A binder at this site faced two chemical demands at once: an exposed strand edge offered backbone groups in need of hydrogen-bond partners, while the nonpolar side chains between that strand and a neighbouring helix needed cover from water. The target was a Roadblock/LAMTOR2 domain-containing protein from a Euryarchaeota archaeon, and the binder was a nanobody. All structures here were modelled, and every verdict on binding is a prediction drawn from them, not a measurement.

Target sequence: MLSNIIGDLVDGDSIVAAALINPDGFTIERTSIDLRPNDLMSLFDLTEDADIVSILTTDFTVTRRKFTTGHLVIIQSPKNANIGKARLRLEQSCALIENYL

Starting nanobody, numbered sequentially and not by an antibody scheme: EVQLVESGGGLVQAGGSLRLSCAASGSTGNLKSTGWYRQAPGKQRVVVASITNGGKTKYSNSVKGRFTISRDNAKNTVYLQMNSLKPEDTAVYYCWLFIRDNILYWGQGTQVTVSS

Backbone model:
């Protein structure tokens, strides 16, 4: 059965794309080919060791959630999206996502 | 919202100096850290220098002793003084600002080109 762990995160409003990365750094699920986690990893390295981090650029917003298994979920939001709403939607889905990890 | 504007890049001969500036505007909140990273063509981004809210600095080994990071809190500006420049320092230099609630702002970058 193919995994669709993160597809329900995308609402077209606060979250327009999502990706799931395993502990080895491979992207194992994504909702859009345009979301490229490998291009973003060096920016997340600038942050402290926090479970959730958001990066705002002139072109996009991304939020990374790290799970205790070592998996990462990255969501992408439109440039001017409400980051708090995106983070809340991700947090509300965390327990369900963890069941598949 | 925060906007970051880098300036001060350009073309310089090896051995020369440049000073990069990164001005932050908008609601910067409680700063955690800020700094500079660079990306040369075909290379991964690497951190050049950082400074914490408490003033602690870090430098990559390749720039230590030649580059100095500093802040002017009154202007909401971070600087990178780059001395004894080498062709290897050629890259796009980006500033970043990491603030409360784990939000990272990323600038558009300024080109630095060091000719031999």
């Amino acid at each position: 059965m193919l995994s669709n762990i993160i597809g329900d995160l995308v609402d077209g409003d606060s979250i327009v794309a999502a990706a799931l990365i395993n502990p080895d750094g491979f992207t194992i699920e994504r909702t859009s080919i345009d979301l490229r986690p490998n291009d973003l990893m060096s920016l997340f390295d600038l942050t402290e060791d926090a479970d959730i981090v958001s990066i705002l650029t002139t072109d996009f917003t991304v939020t990374r959630r790290k799970f205790t298994t070592g998996h990462l979920v990255i969501i992408q939001s439109p440039k001017n999206a409400n980051i708090g709403k995106a983070r809340l939607r991700l947090e509300q889905s965390c327990a369900l996502i963890e069941n598949y990890l | 919202e925060v906007q970051l504007v880098e300036s001060g890049g350009g073309l310089v001969q090896a051995g020369g100096s440049l000073r990069l500036s990164c001005a932050a505007s908008g609601s910067t909140g409680n700063l955690k850290s800020t700094g500079w990273y660079r990306q040369a063509p075909g290379k991964q981004r690497v951190v050049v220098a950082s400074i914490t809210n408490g003033g602690k600095t870090k430098y990559s080994n390749s720039v230590k002793g030649r580059f100095t990071i500093s802040r002017d809190n009154a202007k909401n500006t971070v600087y990178l003084q780059m001395n004894s420049l080498k062709p290897e320092d050629t890259a796009v230099y980006y500033c970043w600002l990491f603030i409360r609630d784990n939000i990272l702002y990323w600038g558009q970058g300024t080109q630095v080109t060091v000719s031999s």

In the starting model, the binder's CDR3 loop lay along the target strand. The backbones of binder N102, L104 and the adjoining framework residue W106 paired with target S54 and L56. Binder Y37, W96, F98 and L104 covered the patch formed by target L43, L46 and T47, and binder K32 formed a salt bridge with target E48. This design was the first reference, the running best from which each mutant was made and against which it was judged.

## Mutant 1: W96L/N102D

W96L/N102D reduced predicted binding. Binder W96 had rested on target L46, while N102 had hydrogen-bonded to the backbone of target I52. The mutant could not be placed reliably. Leucine offers less surface than tryptophan, and aspartate lacks asparagine's donor group, so either substitution could have been responsible.

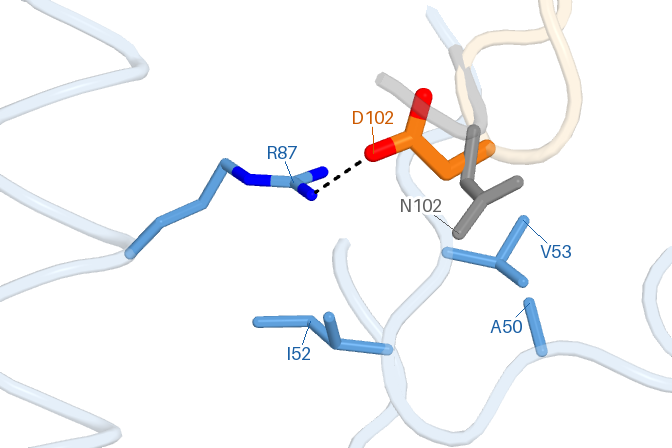
N102D is shown with the old side chain in gray, the new one in orange, and target A50, I52, V53 and R87 in blue. The close-ups each come from a single predicted structure, whose polar contacts are dashed; a bond that most other predictions lack is treated as absent in the text.

## Mutant 2: K32R/W96F

Predicted binding was reduced with K32R/W96F. Arginine preserved the salt bridge to target E48, phenylalanine still met target L46, and binder I103 gained contact with target L56. These contacts did not explain the loss, although the smaller ring may have covered L46 less fully.

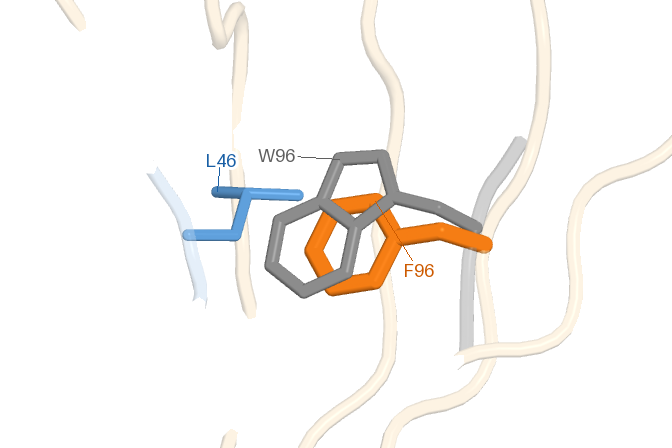
W96F is shown beside target L46.

## Mutant 3: K32E/Y105Q

K32E/Y105Q greatly reduced predicted binding, and no dependable model of the complex emerged. Glutamate reversed the charge that had paired with target E48, plausibly turning attraction into repulsion. Glutamine also removed the ring that had lain against target L56, so the charge effect was not isolated.

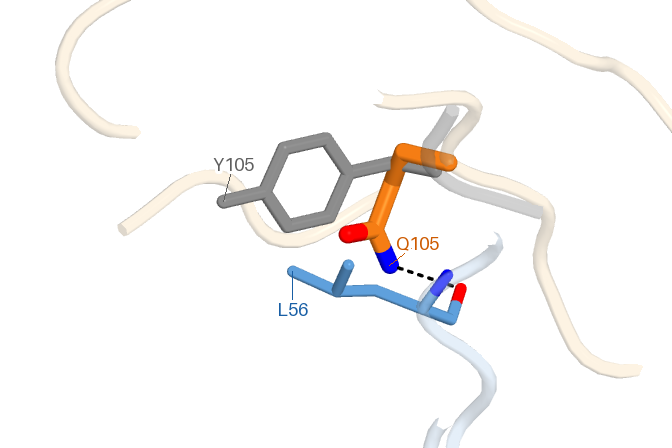
Y105Q is shown beside target L56.

## Mutant 4: D101Y/L104V

With D101Y/L104V, predicted binding was essentially unchanged, and the reference was retained. Binder residue 101 bonded to target R87 through its backbone, which tyrosine could also do. Valine kept the strand pairing and the contact with target I55, but gave up leucine's packing against target L46 and T47. Binder W106 gained contact with I55, while N102 lost its bond to R87. Gains and losses may have cancelled.

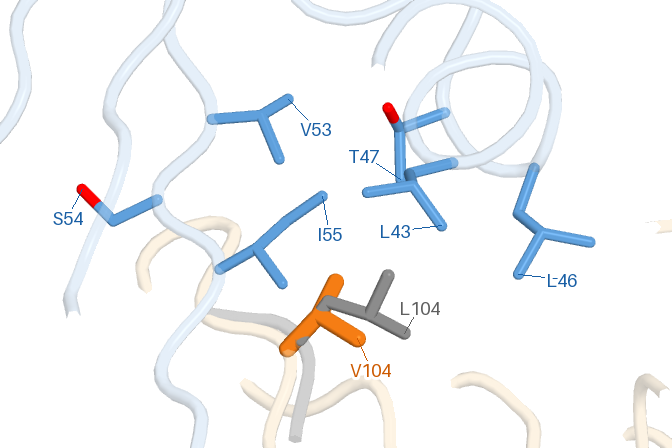
L104V is shown among target L43, L46, T47 and I55.

## Mutant 5: I103P/L104T

A large reduction in predicted binding followed I103P/L104T. Binder I103 had only grazed the target, but L104 had anchored the paired strand. The mutant's position was uncertain. Proline may have distorted the strand, and threonine would have brought a hydroxyl into largely nonpolar surroundings.

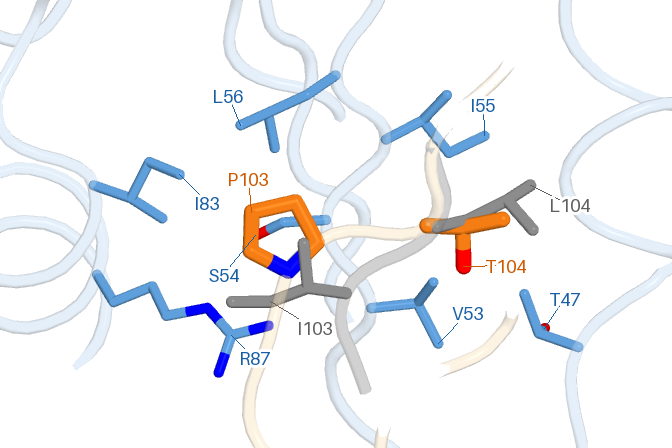
I103P/L104T is laid onto the earlier design's pose, near target T47, S54, I55 and L56.

## Mutant 6: N102H/I103N

For N102H/I103N, predicted binding was sharply reduced. Binder N102 had fitted against target V53 while bonding to the I52 backbone. With no trustworthy model of the mutant, the cause could only be inferred: histidine may have fitted that space poorly, and asparagine favours an extended strand less than isoleucine does.

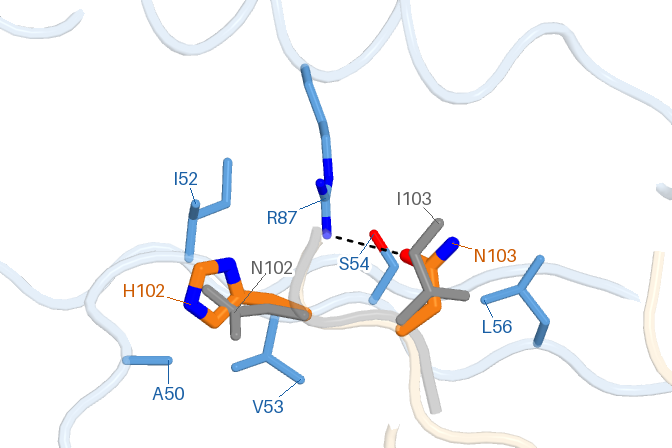
N102H/I103N is shown with target I52, V53, S54, L56 and R87.

## Mutant 7: I103L/L104G

I103L/L104G reduced predicted binding and left the binding geometry unresolved. Glycine deleted the side chain that had spanned target L46, T47 and I55, and probably loosened the backbone. The substitution at binder 103 was chemically milder, but could also have contributed.

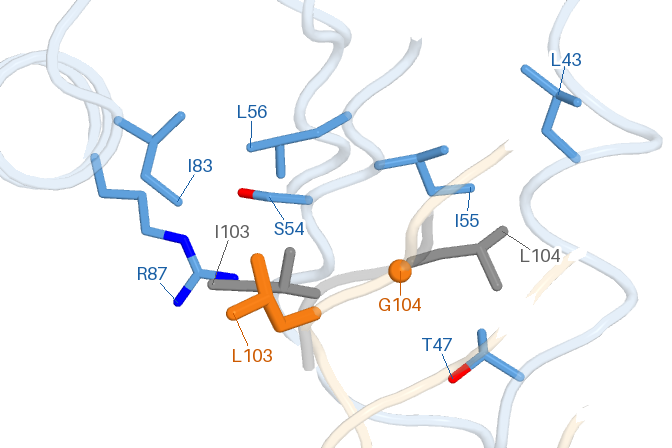
I103L/L104G is shown with target L43, T47, I55 and L56.

## Mutant 8: W96S/F98Q

The W96S/F98Q mutant showed reduced predicted binding. The binder's rings had covered target L46, T47 and E48. New contacts could not be assigned with confidence, but smaller, polar side chains would be expected to shield this surface less well.

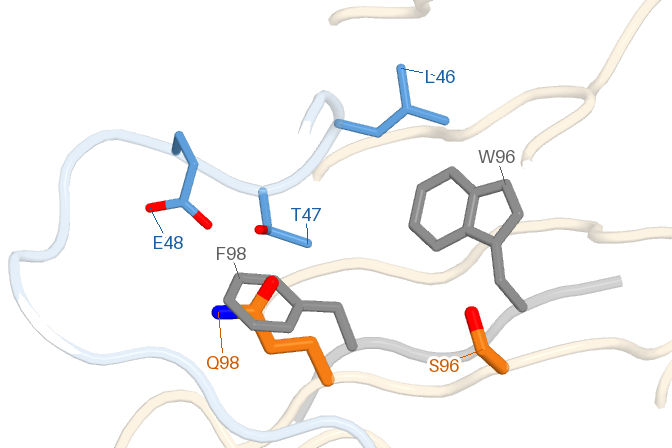
W96S/F98Q is shown beside target L46, T47 and E48.

## Mutant 9: D101W/L104D

Predicted binding was greatly reduced by D101W/L104D, and the nanobody had no well-defined placement. Aspartate at binder 104 would have put a charge where leucine had met target L46 and I55, at a high cost in lost hydration. That seemed the likelier cause, since mutant 4 had accommodated an aromatic residue at 101.

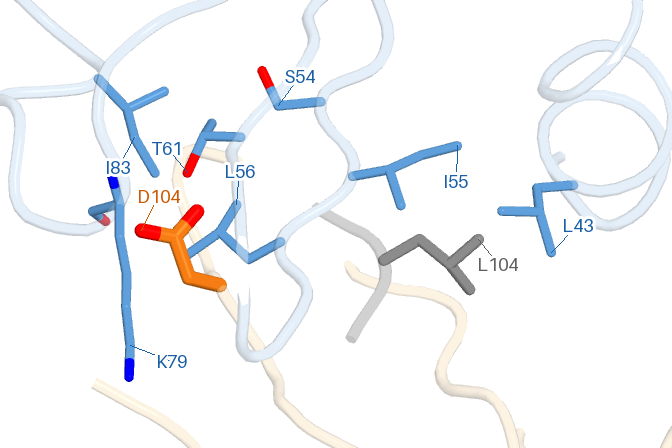
L104D is laid onto the earlier design's pose, near target L43, S54, I55 and L56.

## Mutant 10: F98Y/Y105V

F98Y/Y105V improved predicted binding. Binder Y98 stayed against target T47 but no longer packed against E48, and V105 kept the contact with target L56. Nearby, binder I103 settled onto L56 and W106 reached target I55. Valine favours strand conformations and may have let this segment seat more closely, though neither substitution was tested alone. Both were carried forward in the new reference.

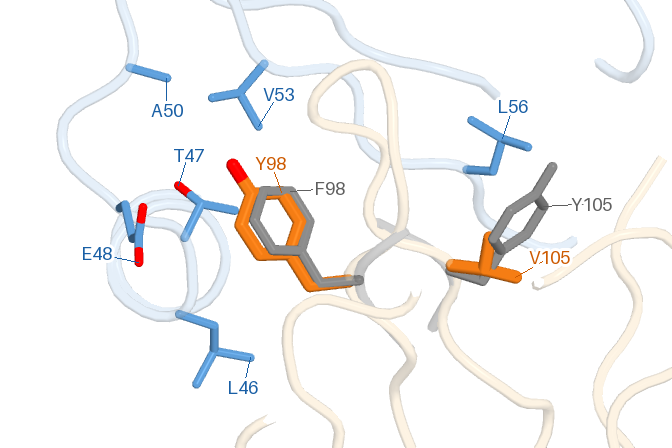
F98Y/Y105V is shown with target L46, T47, E48 and L56.

## Mutant 11: L104T/V105P

Against the new reference, L104T/V105P reduced predicted binding. Binder L104 had contacted target L43, L46, T47 and I55 and paired with the strand, whereas threonine merely brushed target L56. The nanobody shifted, bringing P105 onto target I55 and passing the backbone bond with target S54 from binder N102 to D101. The new contacts apparently did not repay the lost anchor, and proline had no backbone NH to offer the strand.

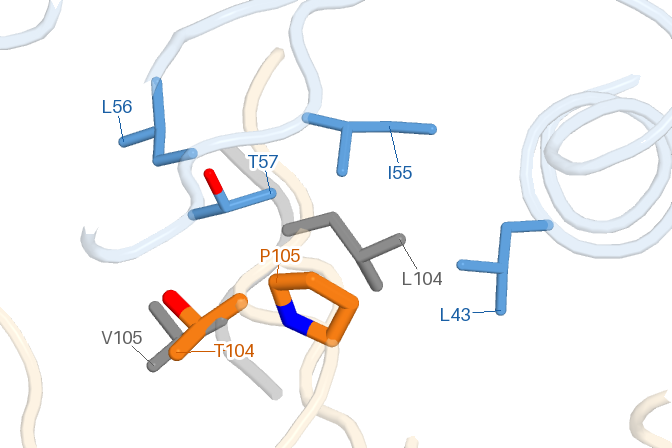
L104T/V105P is shown with the old binder laid onto the new pose, beside target L43, I55, L56 and T57.

## Mutant 12: N102M/I103Y

With N102M/I103Y, predicted binding was reduced. Methionine kept the backbone pairing with target S54 and leaned on R87, but lost asparagine's contacts with target I52 and V53. Tyrosine spread across target S54, L56 and R87, and the binder's backbone bonds to R87 disappeared. In this arrangement, added bulk seemed a poor exchange for hydrogen bonds.

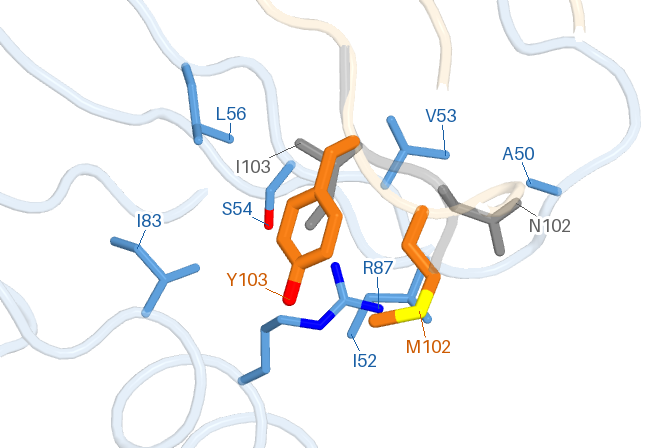
N102M/I103Y is shown with target I52, V53, S54, L56 and R87.

## Mutant 13: N102L/L104Y

N102L/L104Y led to reduced predicted binding. The nanobody moved, and both new residues lay against target L56 without their predecessors' strand hydrogen bonds. Binder framework residues R45 and V47 found contacts around target S42, but I103 and V105 left L56. Tyrosine may have been too large for the space that L104 had filled.

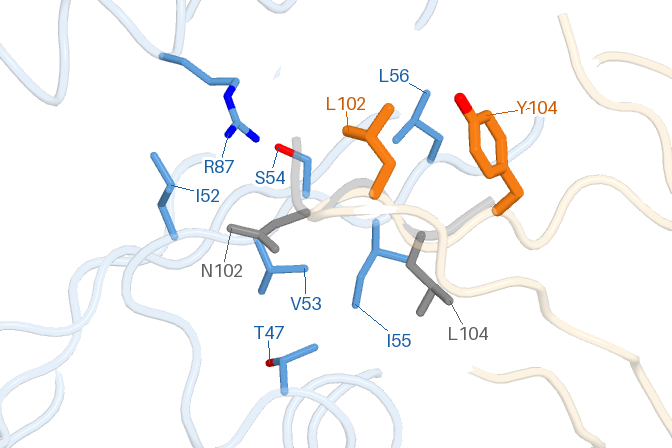
N102L/L104Y is shown with target T47, V53, S54, I55 and L56.

## Mutant 14: D101Y/I103L

Predicted binding was reduced for D101Y/I103L. The substituted residues kept their respective contacts, a backbone bond to target R87 and packing against target L56. Elsewhere, binder Y37 gained a hydrogen bond to the target S42 backbone, but L104 lost target T47 and W106 lost target I55. The cost may therefore have been indirect, through looser packing of neighbours.

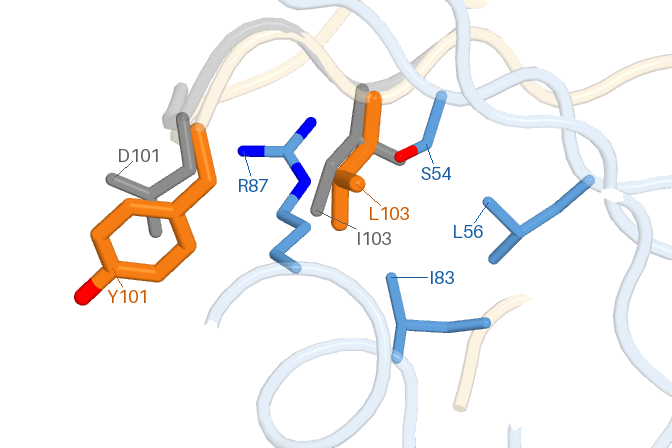
D101Y/I103L is shown with target S54, L56, I83 and R87.

## Mutant 15: D101E/V105A

D101E/V105A reduced predicted binding. Glutamate retained both the charge and the backbone bond to target R87, whereas alanine scarcely reached target L56. Lost nonpolar contact at binder 105 was the simplest reading, though not a proven one.

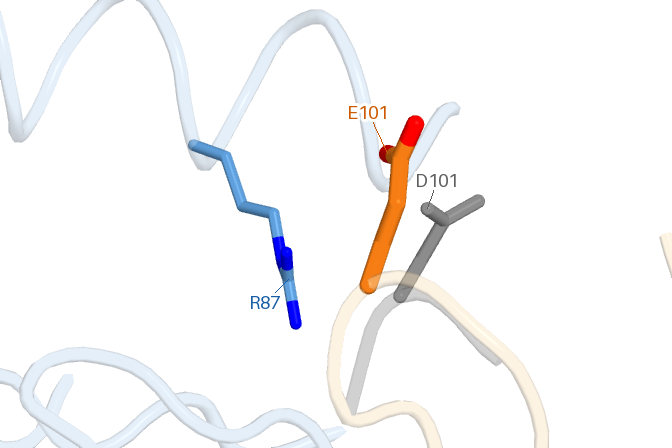
D101E is shown beside target R87.

## Mutant 16: N102M/V105M

Predicted binding was improved with N102M/V105M. The binder strand appeared to slip along the target by one residue. M102 gave up asparagine's hydrogen bonds and lay on target L56, while M105 reached target L43, I55 and T57 and paired with the L56 backbone. Binder D101 took over the backbone bond to target S54 and gained a salt bridge with R87. Binder I103 moved onto target T47 as L104 withdrew from L46 and T47.

N102M had also been part of mutant 12, so its effect probably depended on its partner and on the strand register. Both methionines were carried forward in the new reference.

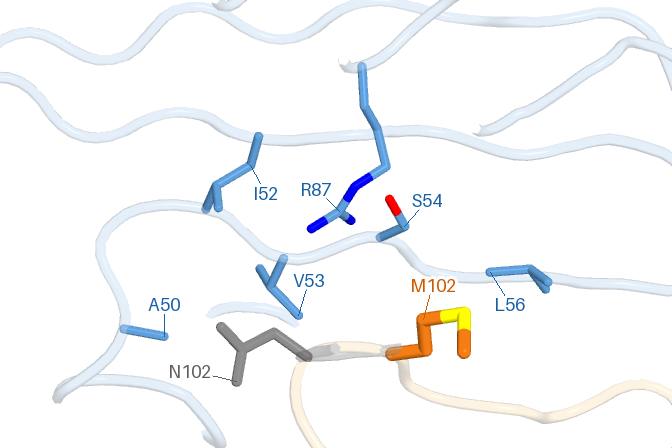
N102M is shown with target I52, V53, S54, L56 and R87.

## Mutant 17: Y98N/D101N

Y98N/D101N gave reduced predicted binding. Binder N101 kept the backbone bond to target S54 and touched A50 and V53, but the neutral amide could not sustain the salt bridge with R87. Binder N98 still met target T47. The lost charge pair was a plausible cause, as was the removal of the aromatic ring, and the reference stood.

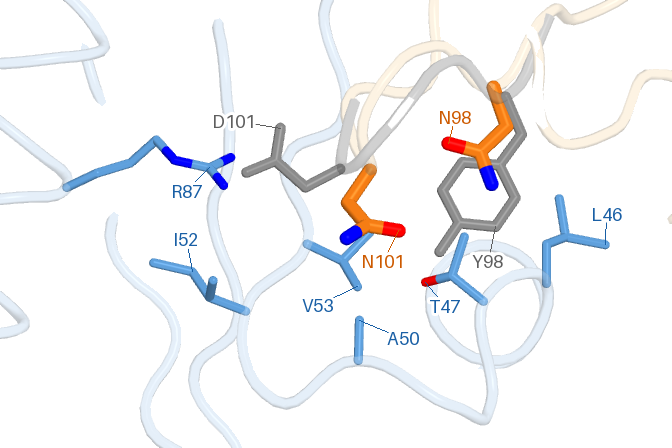
Y98N/D101N is shown with target T47, A50, V53 and R87.

## The final design

Mutant 16 was the best overall, differing from the start by F98Y/N102M/Y105M. Its predicted binding was greatly improved over that of the starting nanobody, although confidence in the modelled interface was only moderate.

Final sequence: EVQLVESGGGLVQAGGSLRLSCAASGSTGNLKSTGWYRQAPGKQRVVVASITNGGKTKYSNSVKGRFTISRDNAKNTVYLQMNSLKPEDTAVYYCWLYIRDMILMWGQGTQVTVSS

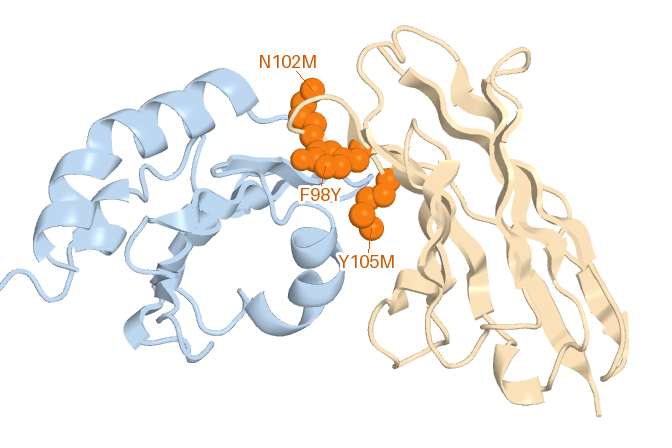
The whole final complex is shown with the target in pale blue, the binder in pale orange, and the side chains that differ from the start as orange spheres.

## What the target asked of a binder

The predictions favoured an extended CDR3 paired with the backbone of target S54 and L56, with nonpolar side chains on both faces. In the final register, aliphatic I103 and long, flexible M105 faced the surface formed by target L43, T47, I55 and T57, while binder M102, L104 and W106 covered target L56. At the margins, the favoured design had an acidic residue at binder 101 opposite target R87, and aromatic W96 and Y98 over target L46 and T47.

The predictions disfavoured mutants that put proline or glycine in the paired strand, placed small polar or charged residues at binder 103 to 105, introduced tyrosine at 103 or 104, shrank W96, or reversed the charge facing target E48. Because substitutions came in pairs, these preferences remained inferences. Most were also seen before the register moved, so a side chain is best chosen for the target surface it faces in the current model.